# Redesigning a minibinder against phosphoglycerate kinase

The target was a bacterial protein annotated as phosphoglycerate kinase, possibly a single domain of it. Its binding site combined several strands with neighboring loops rich in aromatic and charged residues.

Target sequence: MGLDMYACTLREPPAAPVDFEVEEATELHYWRKHPNLHGWMEQLYRQKGGNDAKFNCANLQLTADDLDRLETAIRNRTLPPTDGFFFGLSDGSEVTDDLAFVAKARAALAAGLAVFYTPWW

Starting binder, 63 residues: QELRNNGVTMSEAEYLETVRRHRRARRAYDANRGRMSAYERTRYERAFADYREFQAFVARQLQ

Modelled complex:
Amino acid sequence: MGLDMYACTLREPPAAPVDFEVEEATELHYWRKHPNLHGWMEQLYRQKGGNDAKFNCANLQLTADDLDRLETAIRNRTLPPTDGFFFGLSDGSEVTDDLAFVAKARAALAAGLAVFYTPWW
Amino acid sequence: QELRNNGVTMSEAEYLETVRRHRRARRAYDANRGRMSAYERTRYERAFADYREFQAFVARQLQ
């Protein structure tokens, strides 16, 4: 069992910034066991008023401003150190892949799609 | 009887909640299988594979 991390696109914006339901989406990016990225996402989820106590199987919209802040954290290596029973370890090797995600997410937003993150653990 | 992974200990309560979440997910999958999108199906199937791995991990930990 482990932390599966999905970023996906939607054709229409979700009804809320957090905790919206998704029946169909297109996968944009996948990480497995990258806890420091997940921790950054959970901080954002809480800031936006997320209600799921575990932040598990819940959905978080990512805006252009969110992606700018995420890129800064990735490049500055300031993703929050995070642990969890299922989460594995971030070892710093993820930077290139994380930046590739940011580029894809910006392209999706520019194309008029919405982007969201959802952890499954 | 404590499970450890990645330097983190899972309590008995957390273990039981993990089992309950899986059973709930299985029931939801079975109830909605006929109208479930490929997006939803993929996530449930990956979660079930992860649960099988978790069960194997628990079995090894208790040996």
């Amino acid at each position: 069992m482990g932390l599966d991390m999905y970023a996906c696109t939607l054709r229409e914006p979700p009804a809320a910034p957090v905790d919206f339901e998704v029946e169909e989406a297109t996968e944009l990016h996948y990480w497995r066991k990258h806890p420091n990225l997940h921790g950054w996402m959970e901080q954002l989820y809480r800031q936006k008023g997320g209600n799921d106590a575990k932040f598990n199987c819940a959905n978080l919209q990512l805006t252009a401003d969110d992606l700018d802040r995420l890129e800064t954290a990735i490049r500055n290596r300031t993703l929050p150190p995070t642990d969890g029973f299922f989460f594995g370890l971030s070892d710093g090797s993820e930077v290139t892949d994380d930046l590739a995600f940011v580029a894809k997410a910006r392209a999706a937003l520019a194309a008029g799609l919405a982007v969201f993150y959802t952890p499954w653990w | 009887q404590e499970l450890r992974n990645n330097g983190v200990t899972m309590s008995e309560a957390e273990y039981l909640e993990t089992v309950r979440r899986h059973r709930r997910a299985r029931r939801a999958y079975d109830a909605n299988r006929g109208r479930m999108s490929a997006y939803e199906r993929t996530r449930y199937e990956r979660a079930f594979a992860d649960y099988r791995e978790f069960q194997a991990f628990v079995a090894r930990q208790l040996q």

The binder's two strands lay against the target loop carrying Phe85 and Phe86, while its second helix ran from target Glu23 past Trp120 to Met1. All structures and binding effects described here came from prediction, not measurement. Each round modified the working design, the best binder so far, and was judged against it.

## The binder's strands and the phenylalanine loop

Round 1 changed binder Val8, which touched target Asp83, Gly84 and Phe85, to His. Predicted affinity fell. The complex could not be modelled reliably, so no contacts explained the loss.

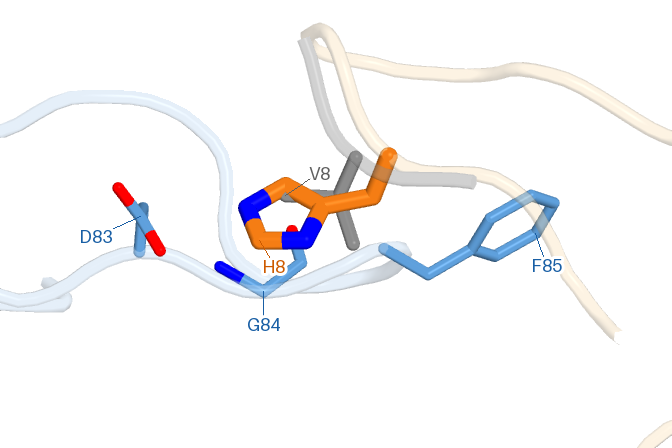
Val8 to His near target Asp83, Gly84 and Phe85, with the old side chain gray, the new one orange and target residues blue. Throughout, dashed lines are the polar contacts of just the one model drawn; the discussion ignores those that don't recur across predictions.

Round 2 combined binder Leu3 to Val with Met10 to Tyr. Both original residues touched target Phe85, and Met10 also reached Phe86. With these replacements, the binder was expected to bind less tightly. Its placement was uncertain, and neither change could be blamed alone.

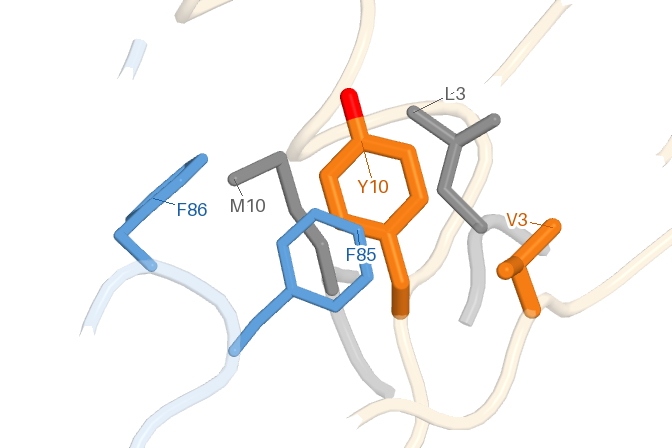
Leu3 to Val and Met10 to Tyr beside target Phe85 and Phe86.

Round 3 changed binder Arg4, which grazed target Phe85, to Met, and binder Met10, against both phenylalanines, to Glu. Swapped into the working design, the pair impaired predicted binding. No dependable model emerged. A charge against aromatic rings may have been costly, but that replacement was not isolated.

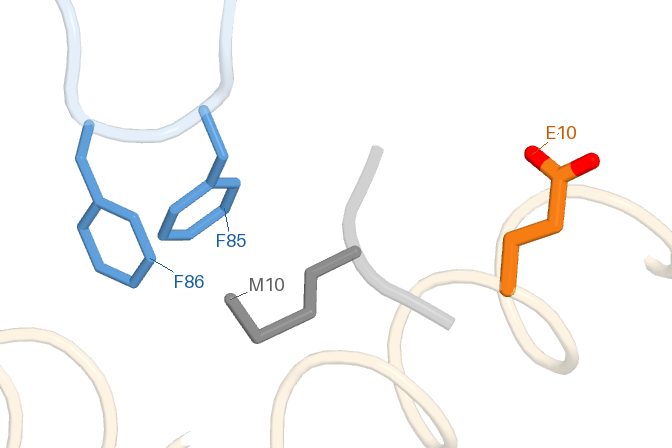
Met10 to Glu near target Phe85 and Phe86, with the variant laid onto the earlier design's pose.

## The binder's loop and helices

In round 4, binder Ser37, hydrogen-bonded to the backbone of target Glu23, became Asp. Computed affinity held about steady. Asp37 found no stable partner, and binder Arg43 and Glu53 lost salt bridges, suggesting that these polar contacts were dispensable here. Ser37 stayed.

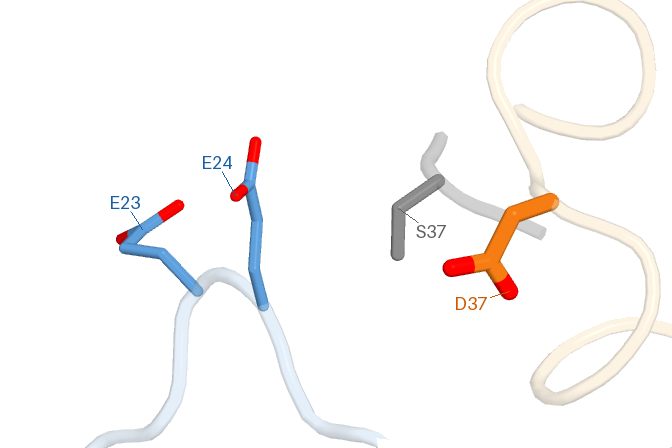
Ser37 to Asp beside target Glu23 and Glu24.

Round 5 changed binder Glu17, on the first helix and just within reach of target Lys54, to Trp. With it, the binder was expected to bind about as tightly. The ring met target Lys54 and Trp121 without evident benefit and was not kept.

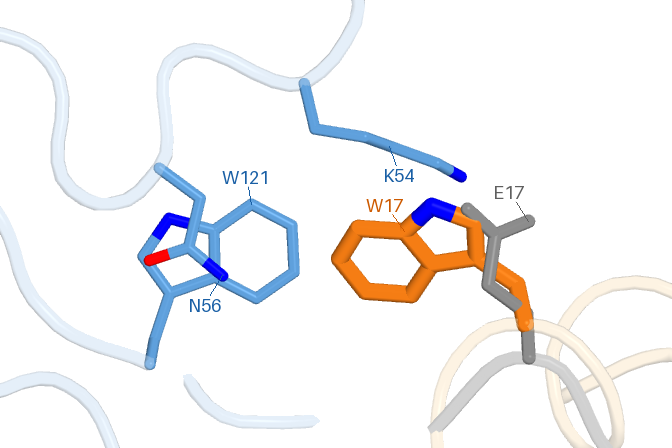
Glu17 to Trp near target Lys54, Asn56 and Trp121.

Round 6 changed binder Ala47, on the second helix and scarcely reaching target Trp120, to Trp. This replacement greatly boosted predicted binding and was carried forward. Trp47 rested against target Trp120, probably filling space that alanine left empty and outweighing a lost salt bridge between binder Arg43 and target Glu27.

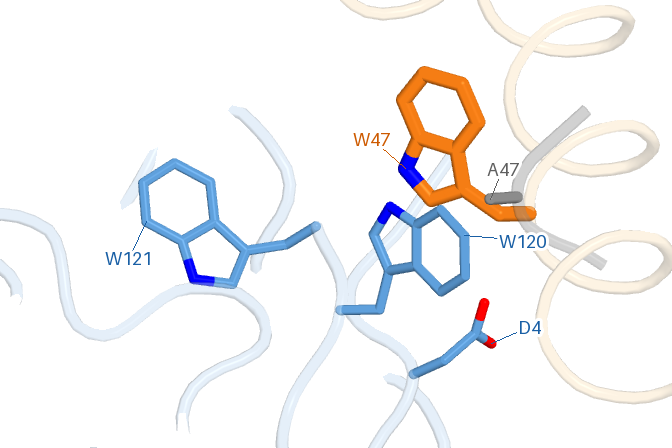
Ala47 to Trp near target Asp4, Trp120 and Trp121.

Round 7 modified the same helix through Tyr39 to Trp, where the tyrosine lay against target Cys8, Val22, Glu24 and Ala25. Predicted affinity rose, and Trp39 joined the working design. It touched those residues along with target Glu23 and Phe116, so the larger ring probably covered the patch more fully.

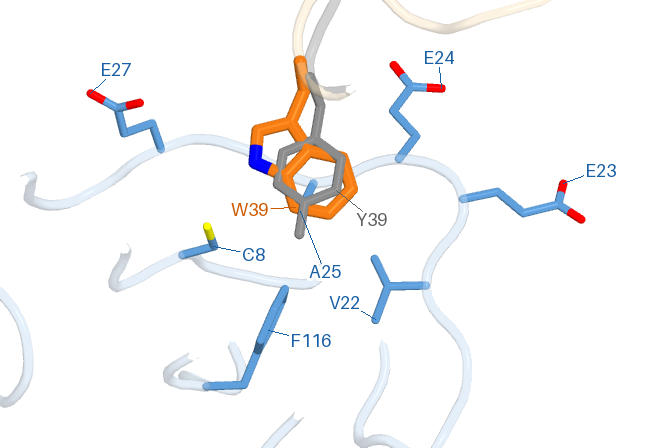
Tyr39 to Trp among target Cys8, Val22, Glu23, Glu24, Ala25 and Phe116.

## Around target Phe85 and Met1

Round 8 changed binder Val8, still against target Asp83, Gly84 and Phe85, to Asn. The binder was expected to bind about as tightly, and valine stayed. Asn8 retained the Gly84 and Phe85 contacts, suggesting that a small polar residue could fit here.

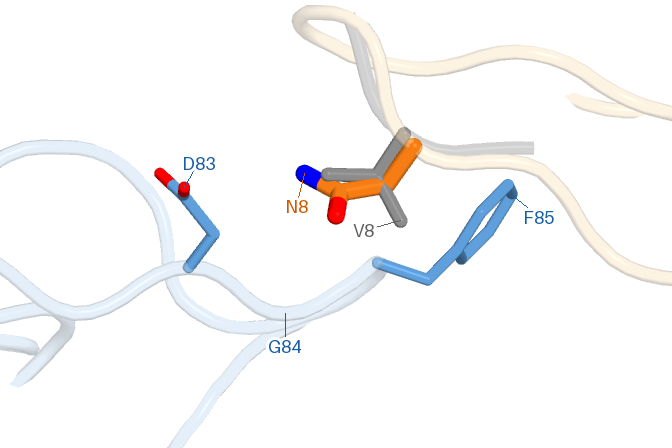
Val8 to Asn beside target Asp83, Gly84 and Phe85.

Round 9 paired binder Arg4 to Lys with Phe57 to Tyr. Arg4 brushed target Phe85, while Phe57 touched both Phe85 and Met1. Together the replacements impaired modelled binding. Lys4 remained peripheral, and Tyr57 kept Met1 but lost Phe85. The added hydroxyl may have suited this nonpolar spot poorly, although the two effects were not separated.

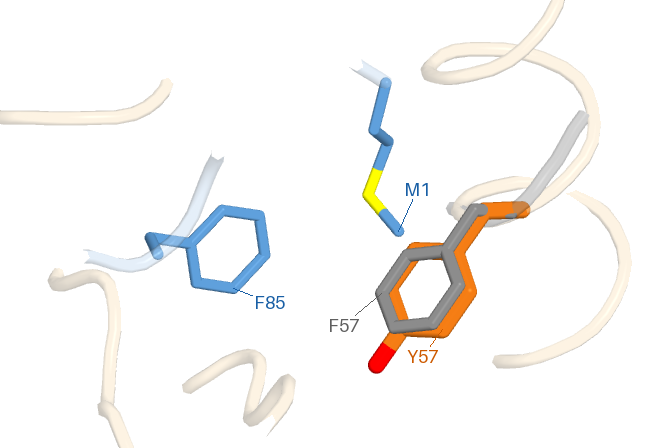
Phe57 to Tyr beside target Met1 and Phe85.

In round 10, binder Met10, which spanned target Phe85 and Phe86, became Val. Predicted affinity fell sharply. Valine reached only Phe85, and binder Phe57 lost that ring. Binder Thr18 picked up target Phe86, but apparently could not make up for methionine's long, flexible side chain.

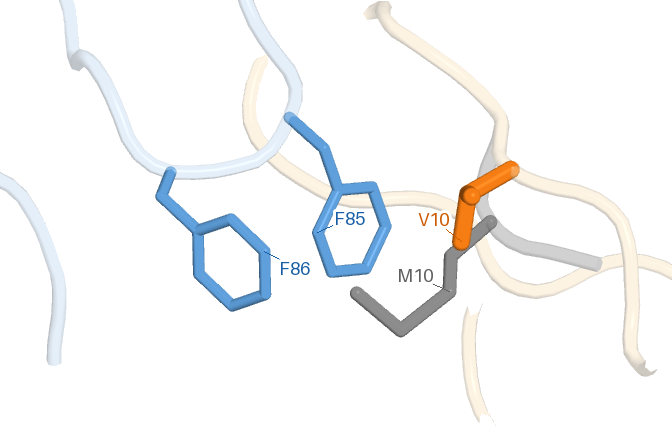
Met10 to Val beside target Phe85 and Phe86.

Round 11 combined binder Val8 to Asn, beside target Asp83 through Phe85, with Asp50 to Asn. Asp50 touched target Met1 and Gly2, shared a backbone hydrogen bond with Met1, and formed a salt bridge with Arg32 while sitting close to the target's negative Asp4. With both replacements, the binder was expected to bind more tightly, and both were kept.

Asn8 hydrogen-bonded to the backbone of target Gly84, and Asn50 to target Asp4 and Arg32. Since Asn8 alone had made little difference, relief of charge repulsion at position 50 was the likelier cause, though the two may have cooperated.

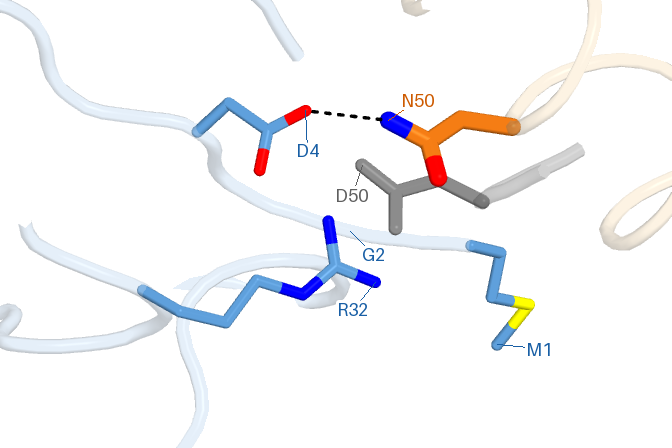
Asp50 to Asn among target Met1, Gly2, Asp4 and Arg32.

## Along the second helix

Round 12 changed binder Glu40, in faint contact with target Val22 and Glu23, to Arg. Placed in the working design, it left predicted binding essentially unaltered and was not kept. Arg40 formed salt bridges with target Glu21 and Glu23 and a hydrogen bond to the Val22 backbone. Competition from water may have offset these gains.

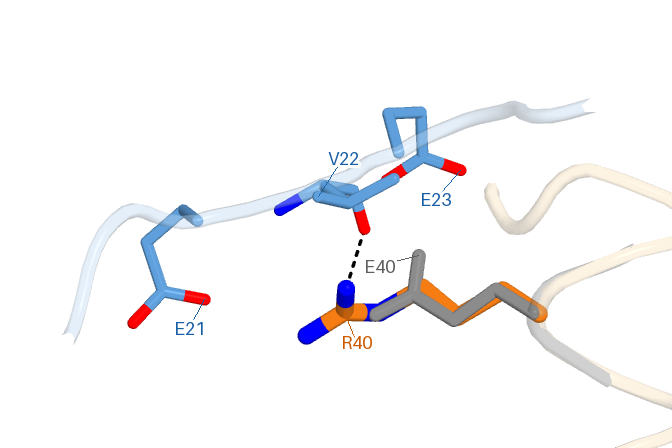
Glu40 to Arg near target Glu21, Val22 and Glu23.

In round 13, binder Asn50, which touched target Met1 and hydrogen-bonded to Asp4 and Arg32, became Trp. Computed affinity dropped steeply. The ring contacted target Met1, Phe86 and Trp121, but both hydrogen bonds vanished, as did a salt bridge from binder Arg21 to target Asp52. Extra nonpolar contact seemed a poor substitute for partnering the two charged residues.

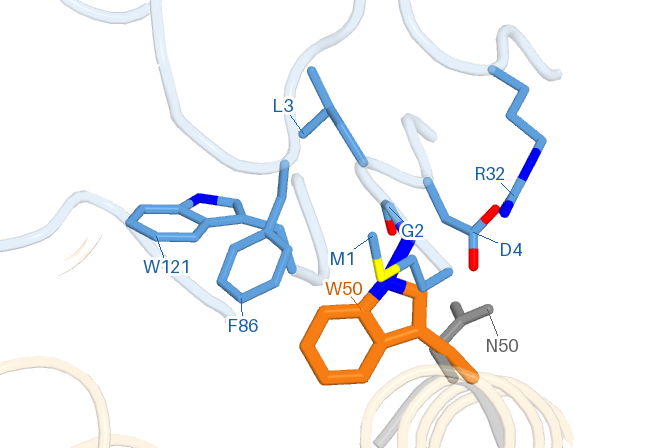
Asn50 to Trp among target Met1, Asp4, Arg32, Phe86 and Trp121.

Round 14 changed binder Trp39, nestled against target Cys8, Val22, Glu24, Ala25 and Phe116, to Gln. The binder was then expected to bind less tightly. Gln39 traded those contacts for a hydrogen bond to the backbone of target Glu27, and binder Ser37 and Arg43 also lost interactions. The patch appeared to need a broad ring.

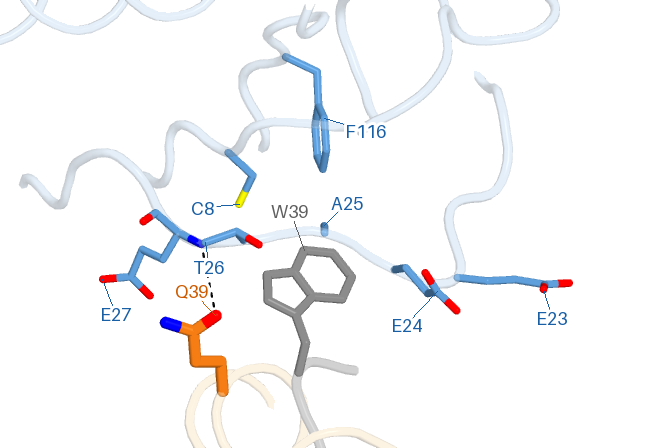
Trp39 to Gln near target Cys8, Glu24, Ala25, Glu27 and Phe116.

## The target's aromatic patches

Round 15 revisited binder Met10 to Val, now with Asn8 and Asn50 present and the methionine still spanning target Phe85 and Phe86. The replacement impaired predicted binding. Valine again missed Phe86, supporting the inference that reach mattered here.

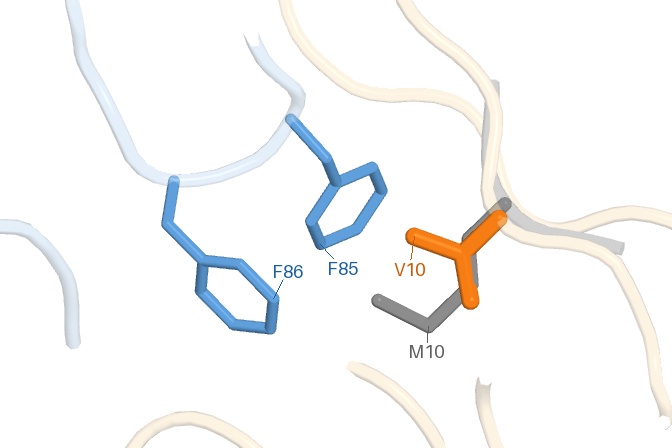
Met10 to Val next to target Phe85 and Phe86.

Round 16 modified the binder through Trp47 to Val and Phe54 to Asp. Trp47 touched target Cys57, Trp120 and Trp121 and hydrogen-bonded to the Trp121 backbone, while Phe54 lay against target Met1, Phe85 and Phe86. Predicted affinity fell sharply.

Val47 retained only Trp120. Asp54 lost Phe85 but gained salt bridges with target Arg32 and Lys33 and a hydrogen bond to the Gly2 backbone. Lost aromatic contact probably outweighed these additions, although each replacement's share was unknown.

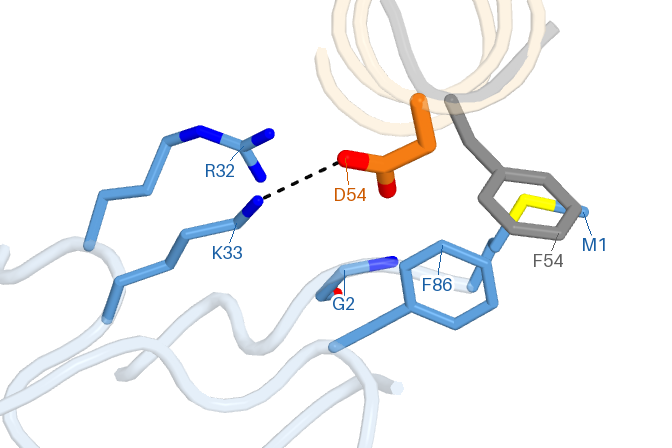
Phe54 to Asp near target Met1, Gly2, Arg32, Lys33 and Phe86, with the old binder laid onto the new pose.

## The whole interface

The best design came from round 11 and carried Val8 to Asn, Tyr39 to Trp, Ala47 to Trp and Asp50 to Asn. It was predicted to bind far better than the starting binder, with a confidently modelled interface.

Final sequence: QELRNNGNTMSEAEYLETVRRHRRARRAYDANRGRMSAWERTRYERWFANYREFQAFVARQLQ

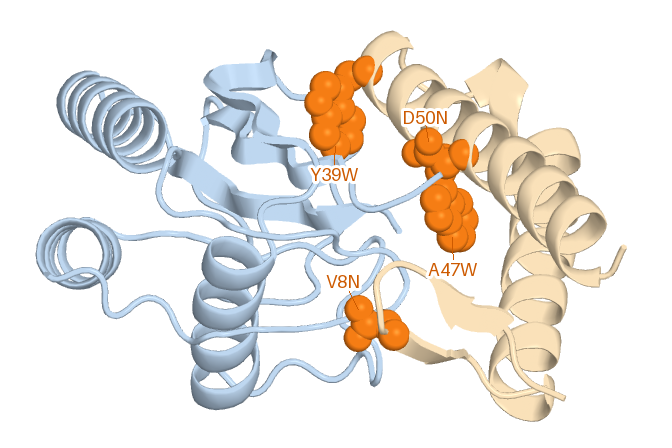
The final complex, with the target pale blue, the binder pale orange and side chains that differ from the start as orange spheres.

The predictions favored large aromatic residues at two places on the binder's second helix: Trp47 against target Trp120 and Trp121, and Trp39 on the patch around target Cys8, Val22 and Phe116. At binder position 50, they favored a small, neutral amide able to bond with both target Asp4 and Arg32, adopted alongside Asn8. Around target Phe85, Phe86 and Met1, they favored keeping the binder's long, nonpolar Met10 and probably Phe54 and Phe57, which were only changed in paired replacements.

The predictions disfavored shortening binder Met10, putting His at position 8, adding bulk at 50 or trading the ring at 39 for a polar side chain. New contacts from binder positions 17 and 40 brought no clear computed gain, so an added contact was not in itself a sign of a better design.